# An antibody Fv against diphthamide biosynthesis protein 3

The surface this antibody covers on diphthamide biosynthesis protein 3 runs from a short helix, through an acidic loop, onto neighboring strands, mixing exposed hydrophobic side chains with glutamates. All structures and outcomes here are in silico predictions, drawn from a model's assessment of the interface, and none is measured.

Target sequence: MAYILEDYDEVDIEQMEYSKGKGIFTYPCPCGDRFEISIEELLNGEEIATCPSCSLIIKVNYLPEDLDKYALIQEEISVQSIFGV

Starting Fv: VH: EVQLQESGPSLVKPSQTLSLTCSVTGDSVTSLAWSWIRKFPGNKLEYMGYISINGSTNYHPSLKSRISITRDTSKNQYYLQLNSVTTEDTATYYCASGPLAVWGAGTTVTVSS VL: DIVLTQSPATLSVTPGDSVSLSCRASQSVSQKLHWYQQKSHESPRLLIKYVSIRESGIPSRFSGSGSGTDFTLSINSVETEDFGMYFCQQRSSSPSTFGGGTKLEIK

Here is the predicted structure of the unmutated complex.
Amino acid sequence: MAYILEDYDEVDIEQMEYSKGKGIFTYPCPCGDRFEISIEELLNGEEIATCPSCSLIIKVNYLPEDLDKYALIQEEISVQSIFGV
Amino acid sequence: EVQLQESGPSLVKPSQTLSLTCSVTGDSVTSLAWSWIRKFPGNKLEYMGYISINGSTNYHPSLKSRISITRDTSKNQYYLQLNSVTTEDTATYYCASGPLAVWGAGTTVTVSS
Amino acid sequence: DIVLTQSPATLSVTPGDSVSLSCRASQSVSQKLHWYQQKSHESPRLLIKYVSIRESGIPSRFSGSGSGTDFTLSINSVETEDFGMYFCQQRSSSPSTFGGGTKLEIK
């Protein structure tokens, strides 16, 4: 009952699009923009993706284990950046 | 129900290391992210940093050179270490869940000669 | 760093009054703005998350609104237990930052 006082859509993290370069998950917003939540926010326990263009929100459903592969992707990007390749 | 309680010294001398413990009950220290926040005299709040679910850390840039946040699964605790303190580090220190839904009672630390 | 400017710094009211507390951000925080109450000798208490979502157990007289850079916490019919400090926080950009607070006090 994460949002007892308000109704808003829930989205499984598997339904979201992941941008490696930005480290963010996105999902289409009715306003024409996209909801966003970063891998870092999820690792800090956040569950709400917000739209940069409007006030709509969605709840992202995930288990802590779902984040492991994305955390590995971001670690690999950081190693590549250090070596300058 | 998650509960948090800070413990540690109330007085620390300048240039020493401030070490605080947060004891977590009602959940595992590895099930959530955990934060440290401090409140300076004059009601200014500073988000110091957190340790994430997977053990990675994120620190306030002004503290990055002297802060460490760690956890101990066997004791169900997480810790703040702040090196080379000055009188400007005098504050009430709080532990909290990652998105700050649950806070400890706070512990006041004075840095003084 | 994103600066959050809260106004007024102090708000003196009589119980039963309705009030609005302002929080303005130096840049957009995309609804990642949260409100806390801190009473004397207590730790902060999360009231409203993501601009408008009341935390479980928070009375309905508290509500939040706003978007982008301008946000408001409203208290409809202030009760004696509501006096204390109110802080806003953004978690849109690292480092996360808090406003300077609004003190709600009895007139």

Numbering is sequential along each chain. Antibody residues are marked heavy or light, and unmarked residues belong to the target.

At the start, the heavy chain covers Glu40, Leu43 and Asn44 on the helix, mostly through CDR-H2. The light chain lies across Tyr8, Ile48, Thr50, Ser55 and Ile57, with salt bridges from light Lys32 to Glu41 and from light Arg91 to Glu46. This design is the first lead, and each mutant is built on and compared with the current lead.

## Heavy N54R

Heavy Asn54, in CDR-H2, rests against Leu43. With arginine in its place, predicted affinity is essentially unchanged, and the lead stays. The arginine keeps Leu43, reaches Ala71 and forms salt bridges with Asp68 and Glu75. However, the backbone hydrogen bond from heavy Ile53 to Leu43 disappears, which may cancel the benefit.

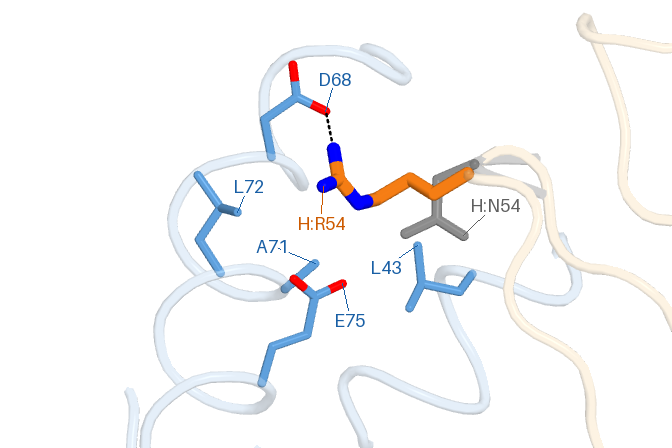
Heavy N54R near Leu43, Asp68, Ala71, Leu72 and Glu75, with the old side chain gray, the new one orange and target residues blue. The close-ups each come from a single predicted structure, whose polar contacts are dashed; the discussion ignores those that don't recur across predictions.

## Heavy P99G

Heavy Pro99, in the short CDR-H3, only grazes Asn44, Gly45 and Glu46. Glycine brings a large predicted loss and is not kept. The model cannot place this mutant reliably on the target. Such faint contacts hardly explain the effect, so the proline's rigid ring probably matters for holding the loop in shape.

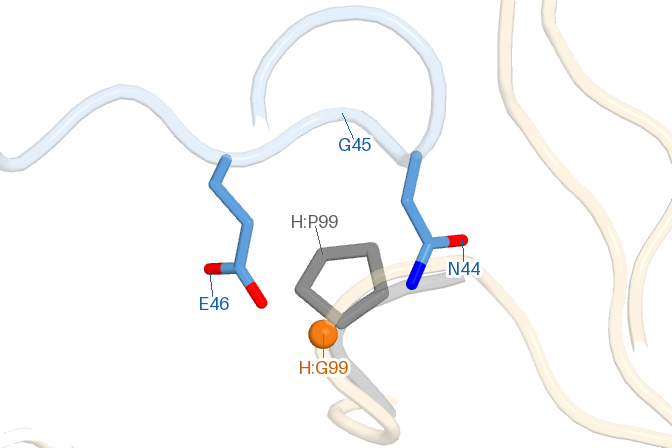
Heavy P99G with Asn44, Gly45 and Glu46.

## Heavy Y50K + heavy N58Y + light R54G

Heavy Tyr50 and heavy Asn58, both in CDR-H2, hydrogen-bond to Glu40, and the tyrosine also lies against Asn44. Light Arg54, in CDR-L2, has no consistent contact. Predicted affinity decreases sharply, and the set is dropped. No dependable pose emerges. Changing two neighbors facing the helix may disturb the fit, but the three effects cannot be separated.

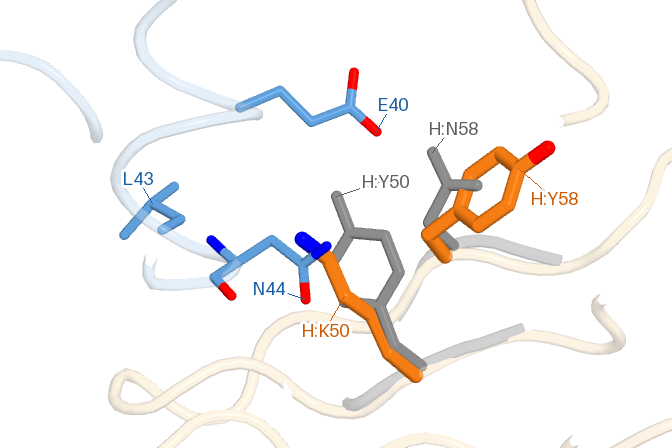
Heavy Y50K + heavy N58Y, laid onto the earlier design's pose, with Glu40, Leu43 and Asn44.

## Heavy N58S + light I53L + light R54I

Heavy Asn58 bonds to Glu40, light Ile53 in CDR-L2 touches Tyr8 and Ile57, and light Arg54 has no regular partner. The predicted result is about level, leaving the lead in place. Heavy Ser58 lets go of Glu40, light Leu53 retains only Ile57, and light Ile54 brushes Tyr3. The bond from heavy position 58 to Glu40 therefore looks dispensable, unless the other mutations compensate.

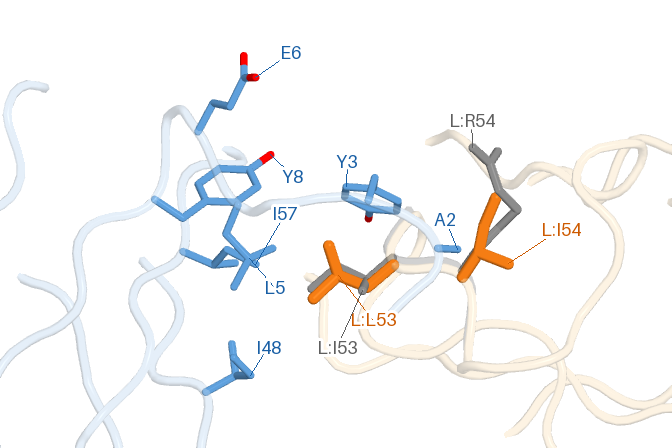
Light I53L + light R54I with Ala2, Tyr3, Leu5, Glu6, Tyr8, Ile48 and Ile57.

## Heavy S35N

Heavy Ser35, in CDR-H1, makes marginal contact with Asn44. Asparagine gives a predicted loss and is set aside. Its contact with Asn44 is just as marginal, so the contacts do not explain the result. The larger side chain may crowd its antibody neighbors.

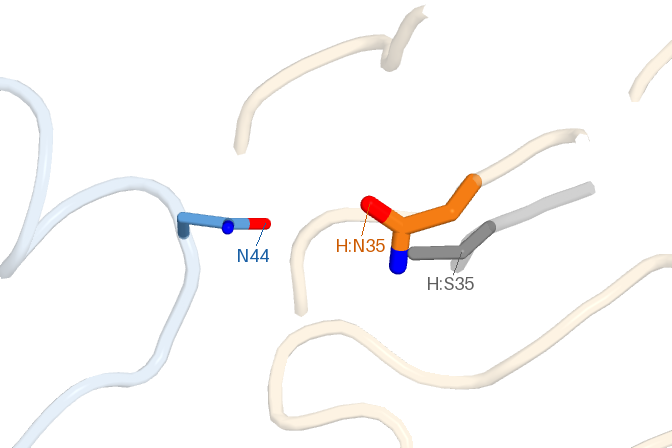
Heavy S35N beside Asn44.

## Heavy Y50L

Heavy Tyr50 hydrogen-bonds to Glu40 and sits against Asn44. With leucine, predicted affinity increases, and this mutant becomes the current lead. Leucine keeps the Asn44 contact but cannot bond to Glu40. Heavy Ser52 gains a hydrogen bond to Asn44, while the backbone bond between light Ser30 and Thr50 is lost. A compact, nonpolar side chain may let the helix settle better against CDR-H2, outweighing an exposed hydrogen bond that water can replace.

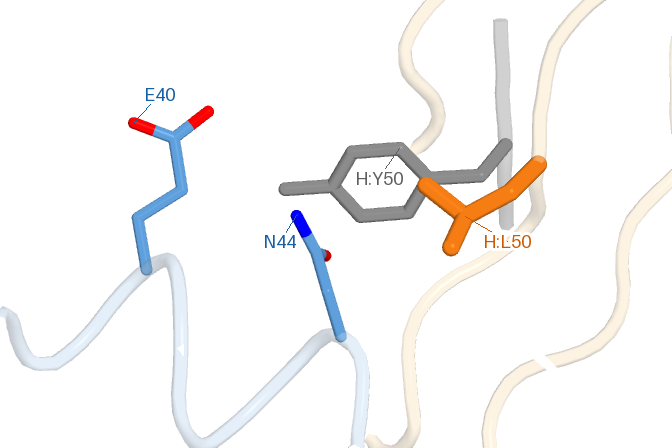
Heavy Y50L with Glu40 and Asn44.

## Heavy L32N + heavy S52N + heavy N54R

Heavy Leu32, in CDR-H1, has no stable contact. Heavy Ser52 and heavy Asn54 both touch Leu43, and the serine also bonds to Asn44. The combination yields a predicted gain, and all three mutations are carried forward.

Heavy Asn32 skims Gly45, and heavy Asn52 holds Leu43 without the Asn44 bond. Heavy Arg54 again spans Leu43 and Ala71 and pairs with Asp68 and Glu75, this time with the heavy Ile53 backbone bond intact. Its long, positively charged side chain suits that acidic patch, but N54R alone was neutral in the starting design, so any benefit seems to depend on its surroundings.

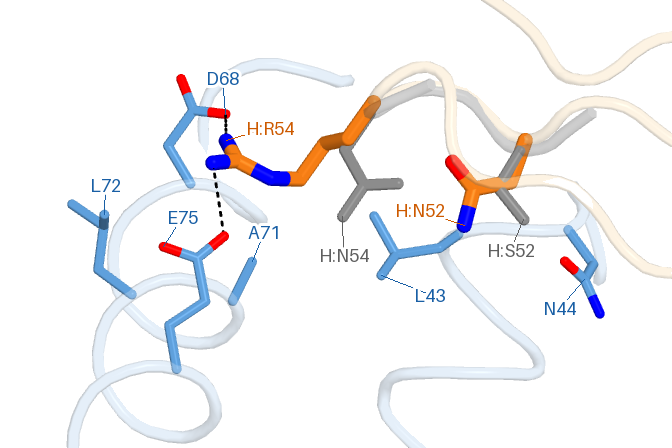
Heavy N54R + heavy S52N with Leu43, Asn44, Asp68, Ala71, Leu72 and Glu75.

## Heavy I53M + light Y50F + light S96H

Heavy Ile53 meets Leu43 through both contact and a backbone hydrogen bond. Light Tyr50, in CDR-L2, bonds to Glu46 and covers Ile48 and Thr50. Light Ser96, in CDR-L3, has no lasting contact. Predicted affinity increases, making this the current lead.

Heavy Met53 preserves the Leu43 interactions and extends to Tyr62 and Pro64. Light Phe50 gives up the Glu46 bond but still covers Ile48 and Thr50, and light His96 finds no steady partner. Light Gln31 also gains a hydrogen bond to the Ser55 backbone. The flexible methionine's wider hydrophobic contact is a plausible contributor, though no mutant isolates it.

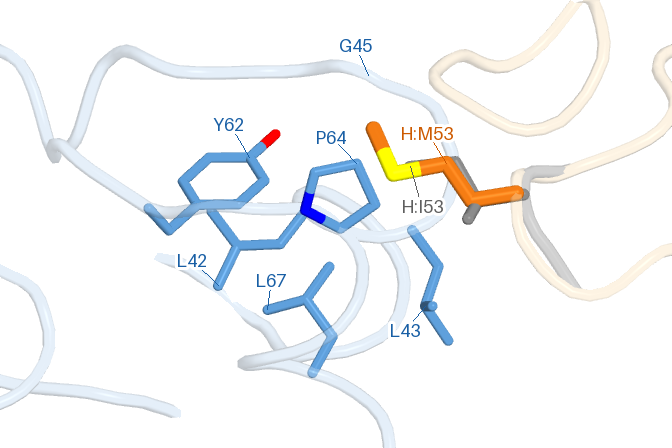
Heavy I53M with Leu42, Leu43, Gly45, Tyr62, Pro64 and Leu67.

## Heavy S31I

Heavy Ser31, in CDR-H1, lies just within reach of Pro64. Isoleucine makes no appreciable difference to predicted affinity and is not adopted. It comes no more firmly into contact with Pro64, and the bond from light Gln31 to Ser55 is lost. The extra hydrophobic bulk apparently finds little to bury.

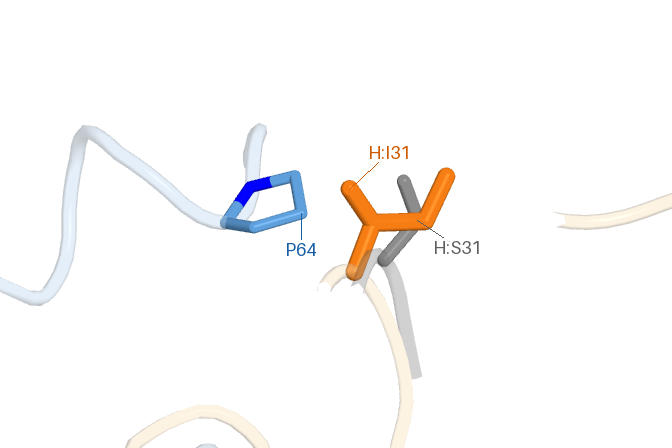
Heavy S31I beside Pro64.

## Heavy S31F + heavy L50K + light R54L

In the current lead, heavy Ser31 grazes Pro64, heavy Leu50 rests on Asn44 and light Arg54 brushes Glu6. The outcome is a predicted loss, so the lead stands. Heavy Phe31 now sits against Pro64, heavy Lys50 still meets Asn44, and light Leu54 forms a backbone hydrogen bond with Tyr3, but heavy Met53 loses Tyr62. The phenylalanine may displace the methionine, or the lysine's charge may be costly to bury. Both mutants with heavy Lys50 fare worse, although neither tests it alone.

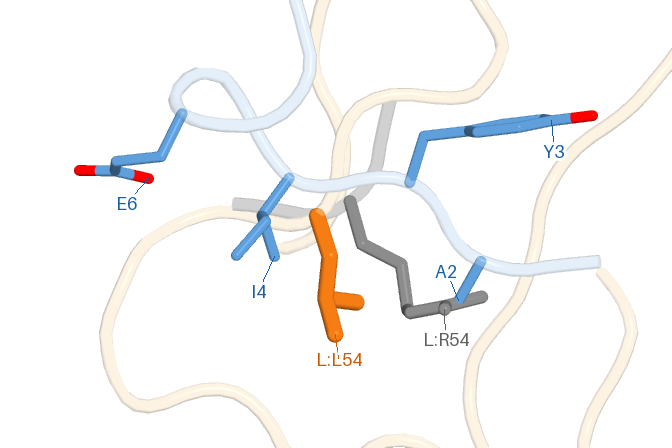
Light R54L with Ala2, Tyr3, Ile4 and Glu6.

## Heavy L50Y + heavy R54L + heavy P99S

Heavy Leu50 contacts Asn44, and heavy Pro99 now lies against Gly45. Heavy Arg54 touches Leu43 and Ala71 and bridges to Asp68 and Glu75. Predicted affinity decreases steeply, and the mutant is discarded. Heavy Tyr50 recovers its Glu40 bond, heavy Leu54 keeps only Leu43, and heavy Ser99 makes glancing contact with Asn44, Gly45 and Glu46. Each change is a plausible cost, since together they reverse a favorable mutation, remove the salt bridges and probably loosen CDR-H3.

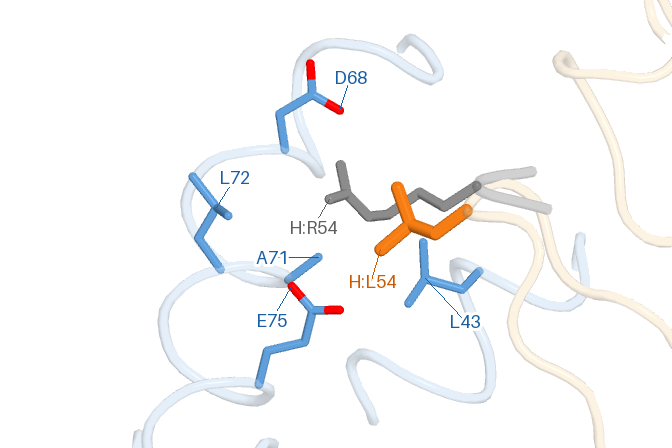
Heavy R54L with Leu43, Asp68, Ala71, Leu72 and Glu75.

## Heavy N32G + heavy L50F + heavy P99D

Heavy Asn32 skims Gly45, heavy Leu50 meets Asn44 and heavy Pro99 rests on Gly45. A large predicted loss follows, and none of the mutations is kept. Heavy Gly32 has no consistent contact, heavy Phe50 retains Asn44, and heavy Asp99 only brushes Gly45 and Glu46. Losing the proline is a likely cause, perhaps compounded by placing a negative charge near Glu46.

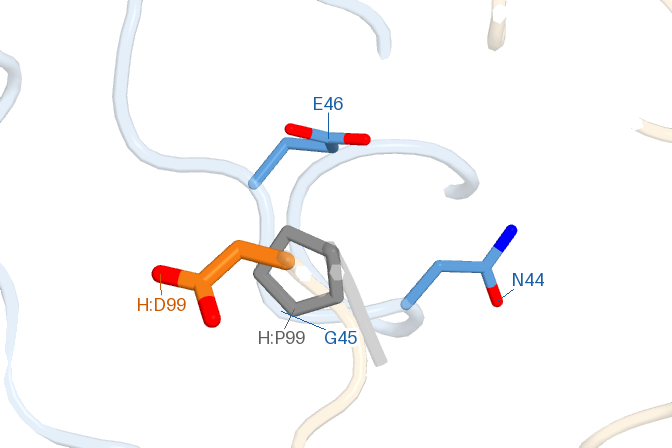
Heavy P99D with Asn44, Gly45 and Glu46.

## Heavy A33E + heavy L50M + heavy N52A

Heavy Ala33, in CDR-H1, and heavy Leu50 both lie against Asn44, while heavy Asn52 touches Leu43. Predicted affinity decreases greatly, so the lead is retained. The model finds no convincing binding arrangement. Glutamate may be too large for the alanine's space and poorly matched to an acidic surface, though the other mutations could share the cost.

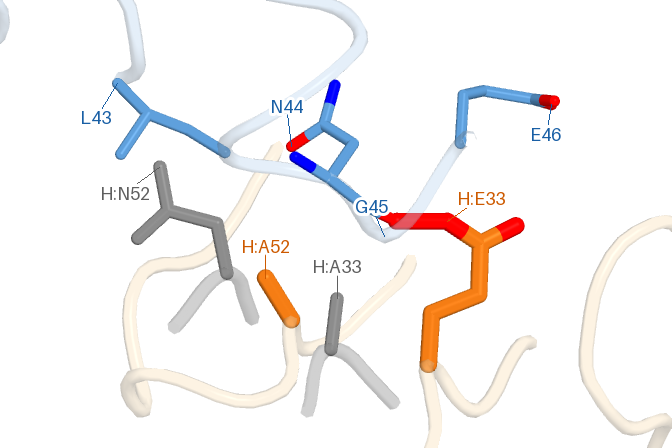
Heavy A33E + heavy N52A with Leu43, Asn44, Gly45 and Glu46.

## Heavy A33H + heavy P99N + light R91L

Heavy Ala33 contacts Asn44, heavy Pro99 contacts Gly45, and light Arg91 in CDR-L3 forms a salt bridge with Glu46. This set also produces a large predicted loss and is dropped. Its placement on the target is uncertain. Crowding at Asn44, a more mobile CDR-H3 and the missing positive charge beside Glu46 could each contribute.

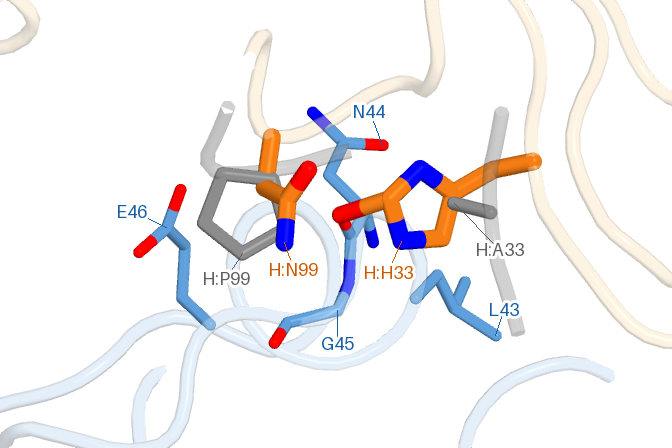
Heavy A33H + heavy P99N with Leu43, Asn44, Gly45 and Glu46.

## Heavy N58D + heavy G98I + light F50L

Heavy Asn58 now only grazes Glu40, heavy Gly98 in CDR-H3 brushes Asn44, and light Phe50 covers Ile48 and Thr50. Predicted affinity decreases by a wide margin, and the lead holds. Neither heavy Asp58 nor heavy Ile98 keeps a steady contact. Light Leu50 reaches only Ile48, and light Gln31 loses its Ser55 bond. Possible causes include repulsion from Glu40, strain where a branched residue replaces glycine, and the loss of a broad aromatic face over the strand.

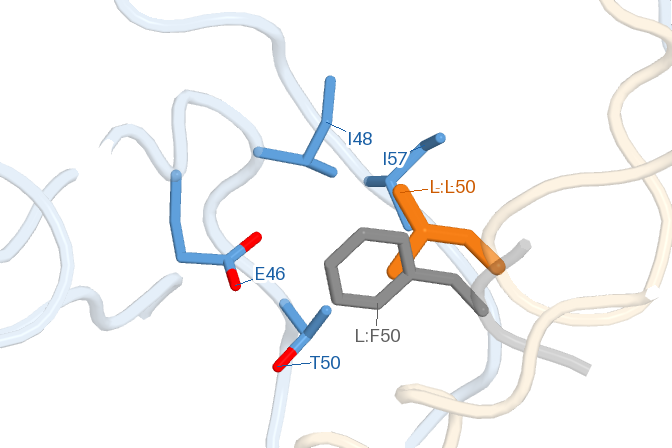
Light F50L with Glu46, Ile48, Thr50 and Ile57.

## Heavy N52K + heavy G98R + heavy P99T

Heavy Asn52 touches Leu43, heavy Gly98 skims Asn44 and heavy Pro99 lies on Gly45. The predicted loss is large, and the mutant is not kept. No reliable complex is modelled. Added positive charge might seem suited to an acidic target, but here it comes with much more bulk and the replacement of both the glycine and the proline, which probably reshapes CDR-H3.

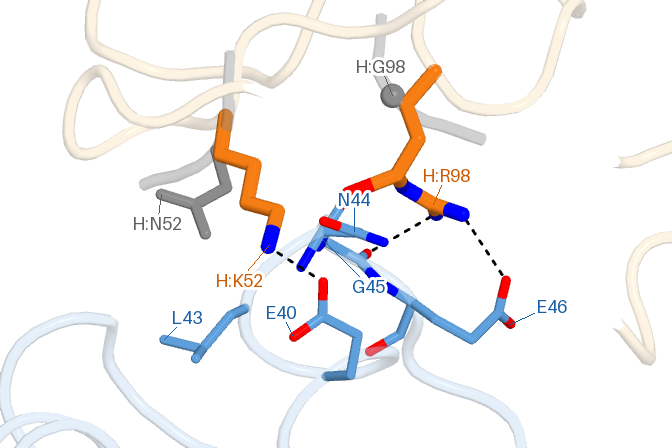
Heavy G98R + heavy N52K with Glu40, Leu43, Asn44, Gly45 and Glu46.

## The resulting design

The best design overall is the lead produced by heavy I53M + light Y50F + light S96H, which also carries heavy L32N + Y50L + S52N + N54R. Its predicted affinity is far above that of the start, and its interface is modelled with confidence.

Final Fv: VH: EVQLQESGPSLVKPSQTLSLTCSVTGDSVTSNAWSWIRKFPGNKLEYMGLINMRGSTNYHPSLKSRISITRDTSKNQYYLQLNSVTTEDTATYYCASGPLAVWGAGTTVTVSS VL: DIVLTQSPATLSVTPGDSVSLSCRASQSVSQKLHWYQQKSHESPRLLIKFVSIRESGIPSRFSGSGSGTDFTLSINSVETEDFGMYFCQQRSSSPHTFGGGTKLEIK

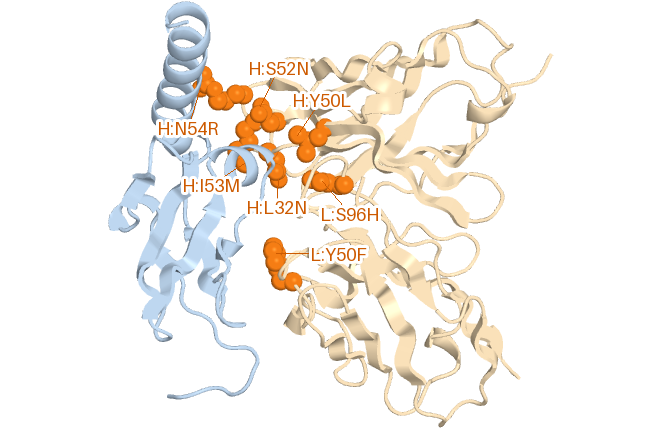
The whole final complex, with the target pale blue, the antibody pale orange and side chains that differ from the start as orange spheres.

## What the predictions favor on this target

The predictions favor a close fit around Leu43, Asn44 and Gly45. Against Asn44, that means a small heavy Ala33 and a compact, nonpolar heavy Leu50, the only mutation to give a predicted gain by itself. Beside Leu43, the best design uses a modest polar side chain in heavy Asn52 and a long hydrophobic one in heavy Met53, which keeps the backbone hydrogen bond and reaches Tyr62 and Pro64.

Positive charge appears best placed where it has a specific partner: heavy Arg54 with Asp68 and Glu75, light Lys32 with Glu41, and light Arg91 with Glu46. On the strands, the favored arrangement has aromatic light Phe50 over Ile48 and Thr50 and aliphatic light Ile53 against Tyr8 and Ile57, with light Gln31 bonding to the Ser55 backbone nearby. Most of this rests on modelled contacts and combined mutations. Hydrogen bonds to Glu40 appear optional.

Above all, the predictions argue against replacing heavy Pro99, since every mutant lacking it shows a large predicted loss. They also disfavor asparagine in place of heavy Ser35 and, on evidence from combined mutations only, larger residues at heavy 33 or 98, lysine at heavy 50, and new acidic side chains near the target's glutamates.